Mutating a nanobody against ribosome-binding factor A

The nanobody covers a stretch of β-sheet on ribosome-binding factor A from Bacteroidota, along with parts of the neighbouring helices and a short loop. This surface mixes aromatic and aliphatic side chains with charged ones and exposed backbone. All structures and outcomes here are computed, and none has been tested at the bench.

Target: MESLRQRKVSRLIQKELSIIFQKQSLGLFGVKFISITIVRVSQDLSVAKVYLSFIDSIENKKDLLIKINKSNSKIRNLLSRNVRSSLKKIPELRFFIDDSFDYYKKINSLLSKNEK

Starting nanobody: QVQLQESGGGLVMTGGSLRLSCAVSGRTDEVIAVAWFRQAPGKEREFVSGMNWVLERIYSADSVKDRFTISRDKTKNTVYLQMNSLKPEDTAVYYCAAIDSPYTSRPDKPSNLDYWGQGTQVTVSS

In silico complex, binder last:
């Protein structure tokens, strides 16, 4: 069960990373829209797991995640500037893909085709 | 890394119920999702139901979604599959599987799963 501190830190990081991705995503990765669906911080606040959703159907999500990971230090430095007054130590960022939308899109398409 | 141990299989009559358990151990803090698959003799392994632990989303195959329910006990790192109204066509070896990689959150394709249990037999007699 997450502590109150973990939830506060997770919300702060999600908010600030959303701003960073909105400003940087096209220039760094060639992708217009990257959404952060959830952030989970570890109990000791040393690691933040960041789940990313892509609005467009991107065929090479693995390659995109590799590009994002290459910019990890830059993203973390930008985060640090935005949250330095609120956090003494900035957690390590680990990025994950949330591809749930692709599943729901497939199901809705099948249901639409069967309507007559 | 991550170990998966299934239990709860057995012989049951048509219309009966079983509850399968999957105990997850090892580096459980890295697990993203856990899912149940099944394989009948001579057939491909097929998705039954899965749960993303982080996103808290549940996935079920259409053929079972009104009869099977997946759930989790966070204190025991155990995932359950409650199987009701069992039919002979549910006869299969049931496998628990898990994702710990960052490239997908969908547990509904076998190729997305990183770890597999050894399976538990479910037999539904007429």
């Amino acid at each position: 069960m997450e502590s109150l501190r973990q939830r506060k830190v997770s919300r702060l990081i999600q908010k600030e990373l959303s701003i960073i991705f909105q400003k940087q995503s096209l220039g760094l990765f060639g992708v217009k829209f990257i959404s952060i669906t959830i952030v989970r911080v570890s109990q000791d606040l040393s690691v933040a797991k960041v789940y990313l959703s892509f609005i467009d159907s991107i065929e090479n999500k693995k390659d995109l995640l590799i590009k994002i990971n290459k910019s990890n230090s830059k993203i973390r430095n930008l985060l640090s500037r935005n949250v330095r007054s609120s956090l003494k130590k900035i957690p390590e960022l680990r990025f994950f893909i949330d591809d749930s939308f692709d599943y729901y899109k497939k199901i809705n398409s099948l249901l639409s085709k069967n309507e007559k | 890394q991550v170990q998966l141990q299934e239990s709860g299989g057995g012989l049951v009559m048509t219309g009966g119920s079983l509850r399968l358990s999957c105990a997850v151990s090892g580096r459980t803090d890295e697990v993203i999702a856990v899912a149940w698959f099944r394989q009948a003799p001579g057939k491909e392994r097929e998705f039954v139901s899965g749960m993303n632990w982080v996103l808290e989303r549940i996935y079920s195959a259409d053929s079972v979604k009104d009869r099977f329910t997946i759930s989790r006990d966070k204190t025991k790192n155990t995932v359950y599959l409650q199987m009701n109204s069992l039919k002979p066509e549910d006869t299969a070896v049931y496998y628990c599987a898990a994702i710990d990689s960052p490239y997908t959150s969908r547990p509904d394709k076998p190729s997305n799963l990183d770890y597999w249990g050894q399976g538990t037999q479910v037999t539904v007699s007429s």

Numbering runs sequentially along each chain, without an antibody scheme. At the start, the binder's CDR1 meets target Lys49, Arg94 and Phe96. CDR2 lies over target Tyr51 and forms salt bridges with Arg40 and Asp98, while CDR3 follows the target from Phe96 to Asp99 and reaches the helical residues Lys62, Leu65 and Tyr103. Both chains have a Tyr103. Mutations are always in the binder, and each trial is compared with the parent, the best design up to that point.

The first trial is R106L in CDR3, which is predicted to enhance the binder's affinity for the target. Leucine keeps the arginine's backbone hydrogen bond to target Asp99 and its packing against Asp99 and target Tyr103. Next door, binder Ser105 trades a hydrogen bond to the target's Ile97 backbone for bonds to the backbone and side chain of Asp99. A compact hydrophobic side chain may suit the aromatic neighbour better than a long, charged one. This variant becomes the parent.

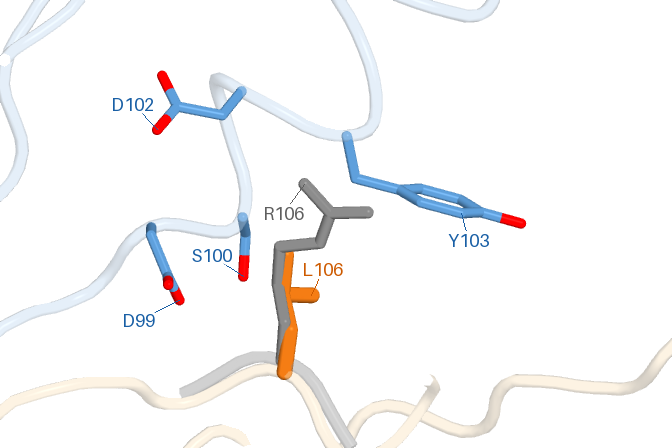
R106L beside target Asp99, Ser100, Asp102 and Tyr103, with the old side chain in gray, the new one in orange and target residues in blue. Each close-up shows one of several predicted models, with close polar atoms joined by dashes; the description keeps to bonds found in a majority of the models.

With N112Y, also in CDR3, predicted binding suffers badly. Neither asparagine nor tyrosine touches the target consistently, and binder Val54 and Leu55 actually gain packing on target Arg40 and Ile38, respectively. The contacts do not explain the loss, though a bulky ring could disturb the loop's own shape. The parent stays.

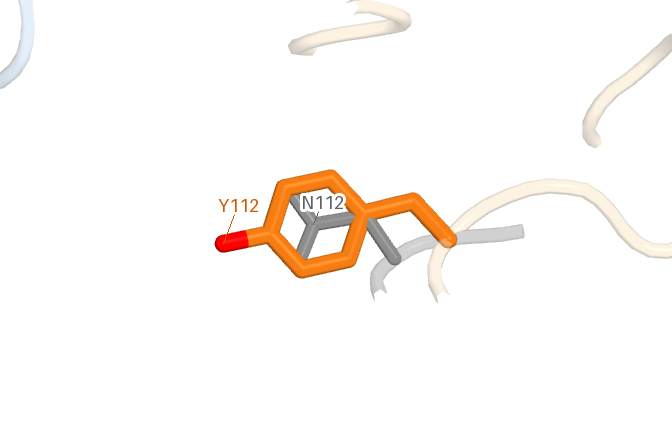
N112Y, with no target residue near enough to draw.

The CDR1 mutation D29E is classed as affinity-neutral in the prediction. Both residues hydrogen-bond to target Lys49 through their backbone, which is probably why a longer side chain matters little. Asp29 is retained.

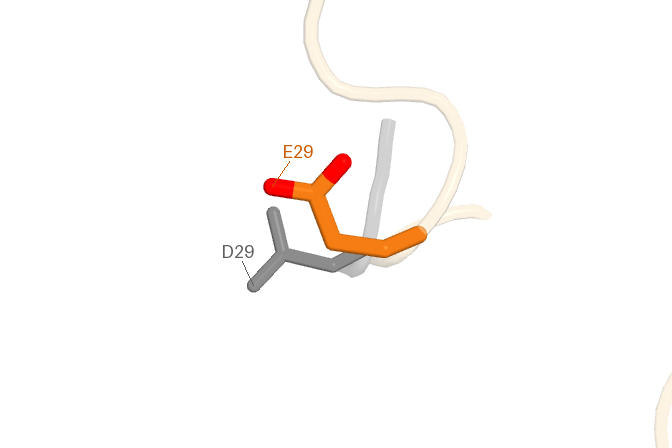
D29E, with no target residue close enough to appear.

For P102T/D108M in CDR3, modelled affinity sinks far below the parent's. Binder Pro102 packs against target Leu65 and Phe96 and makes a backbone-to-backbone hydrogen bond with Ile97, whereas Asp108 only grazes target Tyr103. The variant cannot be placed reliably on the target. Losing the well-engaged proline is the likelier cause, but this trial cannot separate the mutations. Both are dropped.

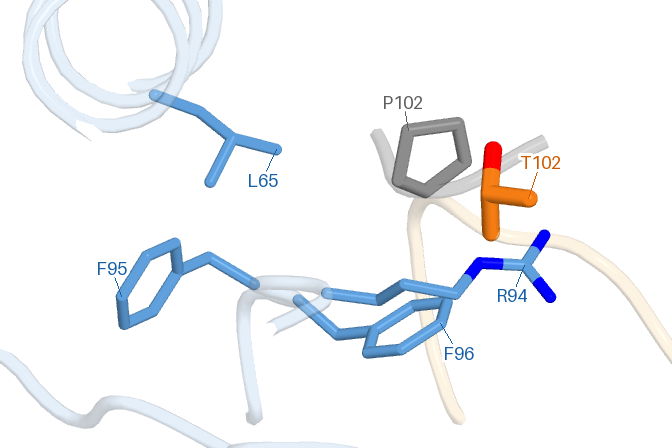
P102T with target Leu65, Arg94, Phe95 and Phe96.

Y103P in CDR3 is predicted to be strongly affinity-reducing. The binder's tyrosine rests against target Lys62 and Leu65, and with proline no dependable binding geometry emerges. Proline lacks the reach of the aromatic ring and restricts the backbone, and either could be responsible. The tyrosine stays.

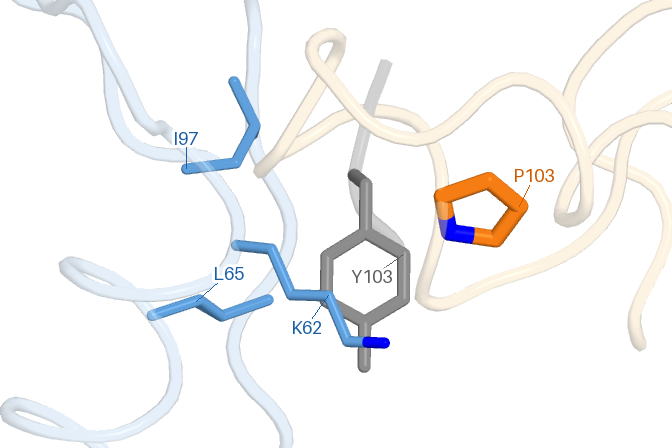
Y103P laid onto the parent's pose, with target Lys62, Leu65 and Ile97.

On combining Y103N/L106H, computed binding falls sharply. The model again settles on no convincing complex. The mutations put more polar residues in place of the tyrosine that covers target Lys62 and Leu65 and the leucine that lies against target Asp99 and Tyr103. Lost nonpolar packing is a plausible cause, at either site or both. Neither is kept.

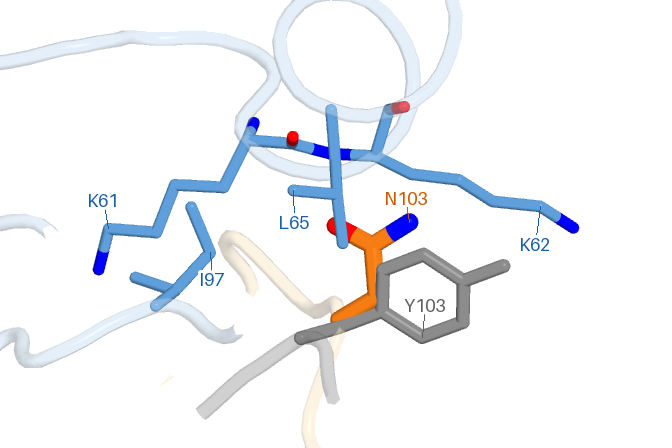
Y103N superimposed on the parent's pose, with target Lys61, Lys62, Leu65 and Ile97.

E30D in CDR1 falls in the affinity-neutral class, as modelled. Glutamate forms a salt bridge with target Arg94, while the shorter aspartate keeps the charge but makes no lasting contact. The bridge itself therefore seems dispensable. With nothing gained, Glu30 remains.

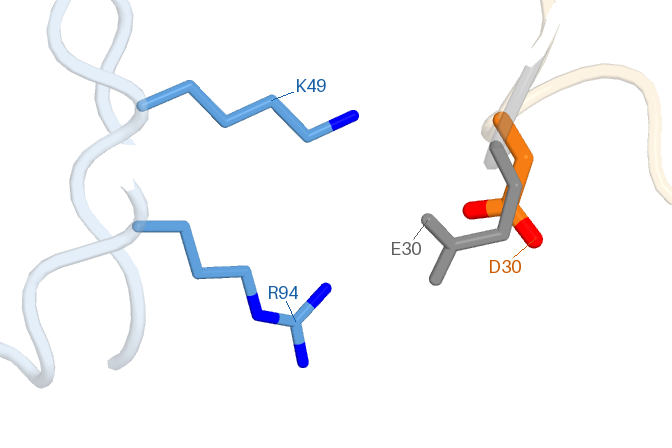
E30D with target Lys49 and Arg94.

The predicted affinity of Y59V, in CDR2, drops below the parent's. The tyrosine hydrogen-bonds to target Ser100 and packs on target Tyr103. Valine sits against target Tyr103 and Tyr104 but has no hydroxyl to offer Ser100. Binder Arg57 gains contact with target Phe101, and Ser105 swings from Asp99 back to the Ile97 backbone. The added packing apparently fails to repay the lost polar contacts, and Tyr59 is kept.

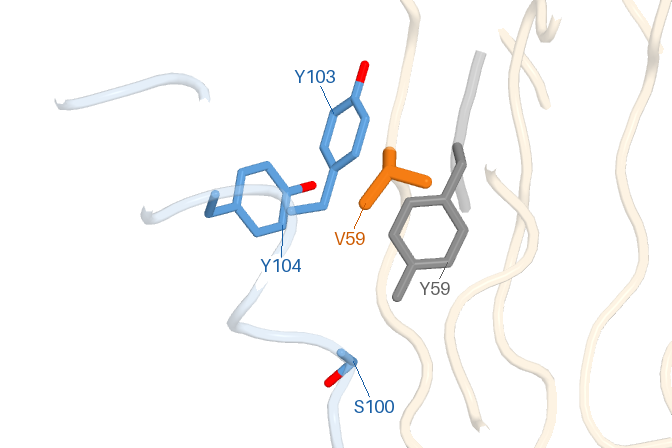
Y59V with target Ser100, Tyr103 and Tyr104.

In the modelled complex, Y103G is a strongly affinity-reducing change. Where tyrosine leans on target Lys62 and Leu65, glycine merely brushes them, along with Ile97 and Asp99. Binder Ser105 again gives up hydrogen bonds to Asp99 for one to Ile97. Removing the side chain probably leaves the helix uncovered and loosens the loop. The parent is unchanged.

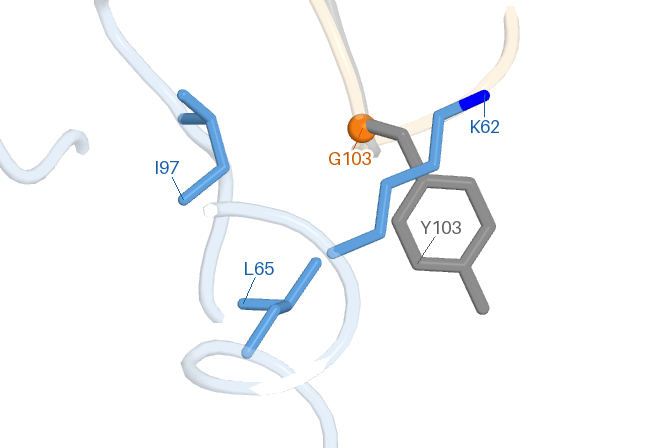
Y103G with target Lys62, Leu65 and Ile97.

With E30H, binding is expected to suffer. Histidine loses the salt bridge to target Arg94 and finds no stable replacement. Aspartate lost the same bridge at no evident cost, so the difference may lie in keeping a negative charge near target Arg94 and Lys49. The mutation is discarded.

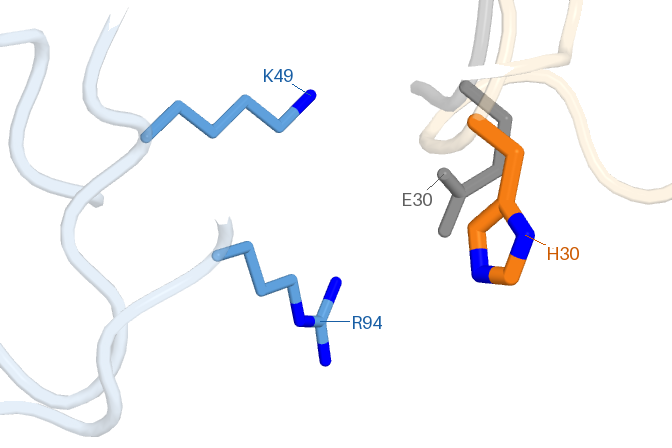
E30H with target Lys49 and Arg94.

The prediction classes S105K, in CDR3, as severely affinity-reducing. Serine is hydrogen-bonded to both the backbone and side chain of target Asp99, and the lysine variant yields no trustworthy placement. Although lysine complements the nearby aspartates in charge, it is probably too long for a spot where the chains run so close. Ser105 stays.

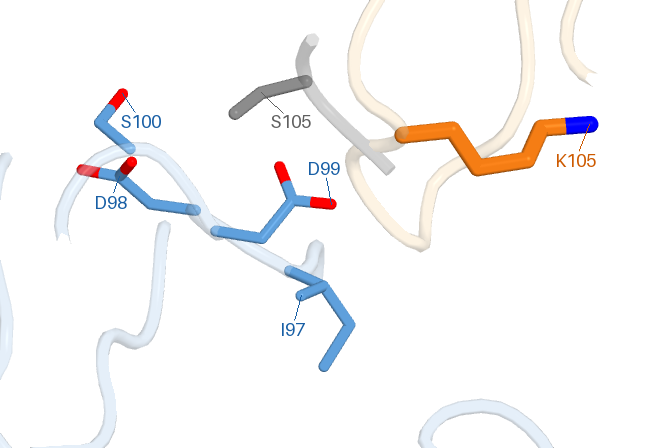
S105K overlaid on the parent's pose, with target Ile97, Asp98, Asp99 and Ser100.

P102L takes computed affinity far below that of the parent. The proline's packing on target Leu65 and Phe96 and its backbone bond to Ile97 give way to an uncertain complex. Replacing Pro102 is thus damaging on its own, even with a hydrophobic residue. Together with the threonine variant, this suggests that the compact, rigid ring shapes the loop for pairing with the target strand. Pro102 is retained.

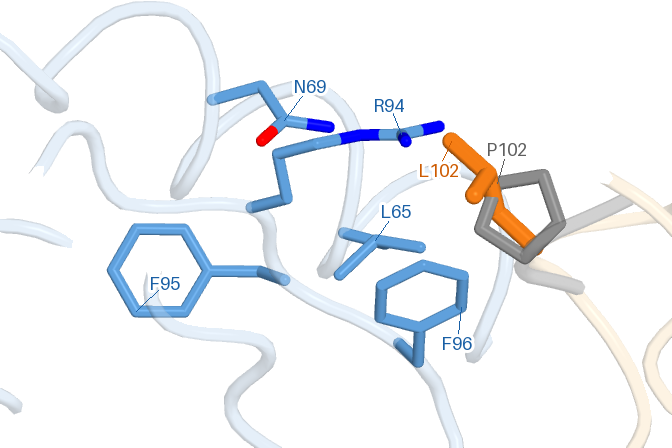
P102L with target Leu65, Asn69, Arg94, Phe95 and Phe96.

Y103W is predicted to be an affinity-neutral change. Tryptophan keeps the packing on target Lys62 but loses that on Leu65. Given the proline and glycine results, a broad ring against the lysine's aliphatic stem may be what counts most. Tyrosine carries forward.

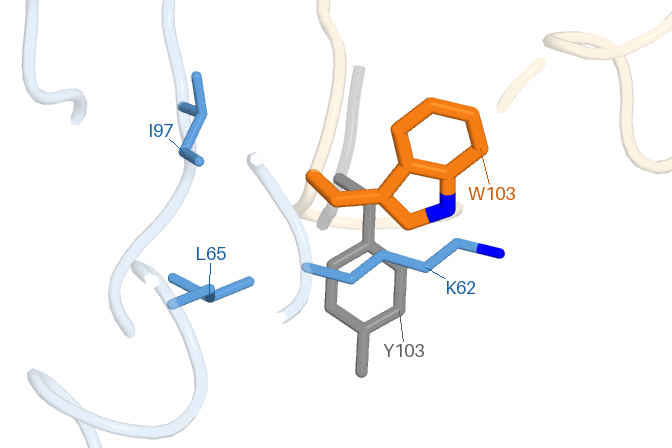
Y103W with target Lys62, Leu65 and Ile97.

For L55I/Y103E, spanning CDR2 and CDR3, modelled binding weakens. Isoleucine keeps the leucine's contact with target Asp98 and adds Thr37 and Tyr51, while glutamate still packs on target Lys62 but leaves Leu65. Binder Tyr59 goes from hydrogen-bonding target Ser100 to simply resting on it, and Ser105 gains a bond to the Ile97 backbone. Tryptophan also left Leu65, so the missing ring or the lost Ser100 bond is a better candidate, but neither mutation is isolated. Both are set aside.

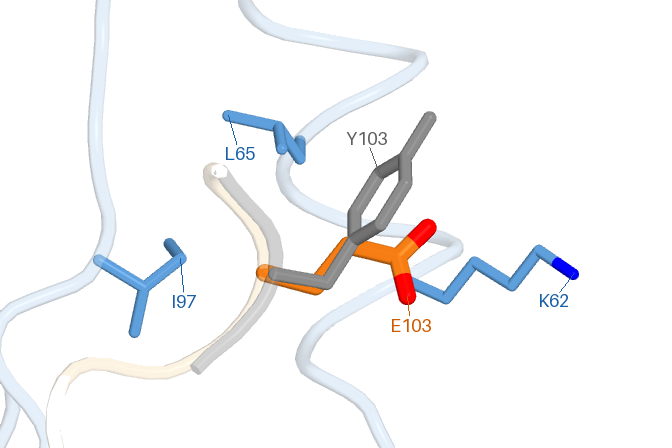
Y103E with target Lys62, Leu65 and Ile97.

I32V/D114N, in CDR1 and CDR3, is classed as affinity-enhancing by the prediction. Valine packs on target Phe96 as isoleucine does, and position 114 has no persistent target contact as either aspartate or asparagine. Binder Val54 loses its backbone hydrogen bond to target Arg40. These contacts do not account for the gain, and neither mutation can be credited alone. Both are carried forward.

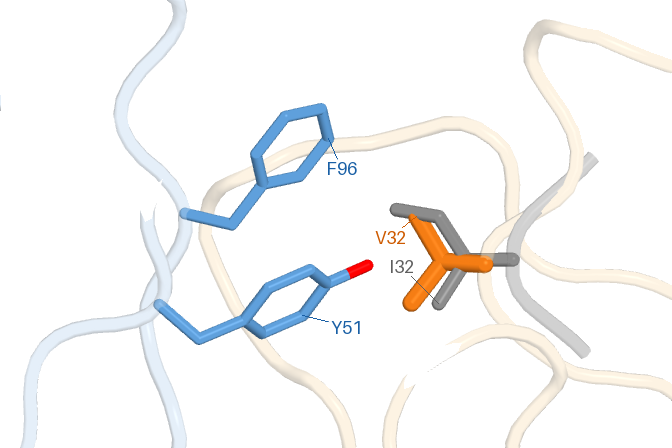
I32V with target Tyr51 and Phe96.

The best design overall is I32V/R106L/D114N. Its predicted binding is far better than the starting nanobody's, with moderate confidence in the modelled interface.

Final nanobody: QVQLQESGGGLVMTGGSLRLSCAVSGRTDEVVAVAWFRQAPGKEREFVSGMNWVLERIYSADSVKDRFTISRDKTKNTVYLQMNSLKPEDTAVYYCAAIDSPYTSLPDKPSNLNYWGQGTQVTVSS

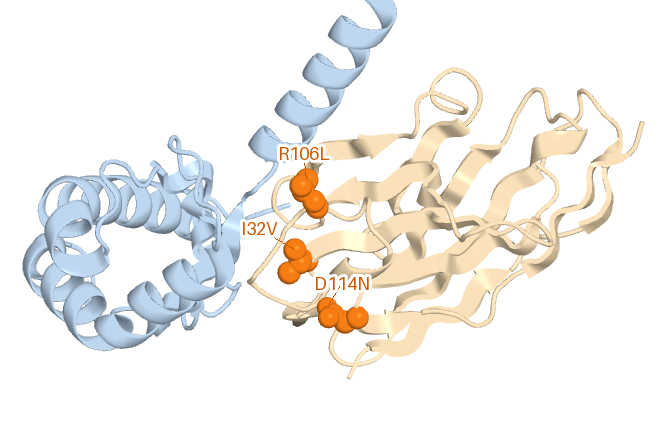
The whole final complex, with the target in pale blue, the binder in pale orange and side chains that differ from the start as orange spheres.

For this target, the predictions favor a CDR3 that hugs the stretch from Phe96 to Asp99. That means proline at binder position 102, against target Leu65 and Phe96, a large aromatic at 103 against target Lys62, a small hydrogen-bonding residue at 105 beside target Asp99, and leucine over arginine at 106 against target Tyr103. They also favor tyrosine at 59, reaching target Ser100, and an acidic residue at 30, with or without a salt bridge. The final model has aliphatic binder residues at 32, 54 and 55 covering target Phe96 and Tyr51, and binder Arg57 paired with target Asp98, though none of these is tested alone.

The predictions argue against replacing binder Pro102, stripping the ring from 103 or 59, and putting lysine at 105 or histidine at 30. They also disfavor tyrosine at 112, a reminder that a CDR3 position can matter without steadily touching the target.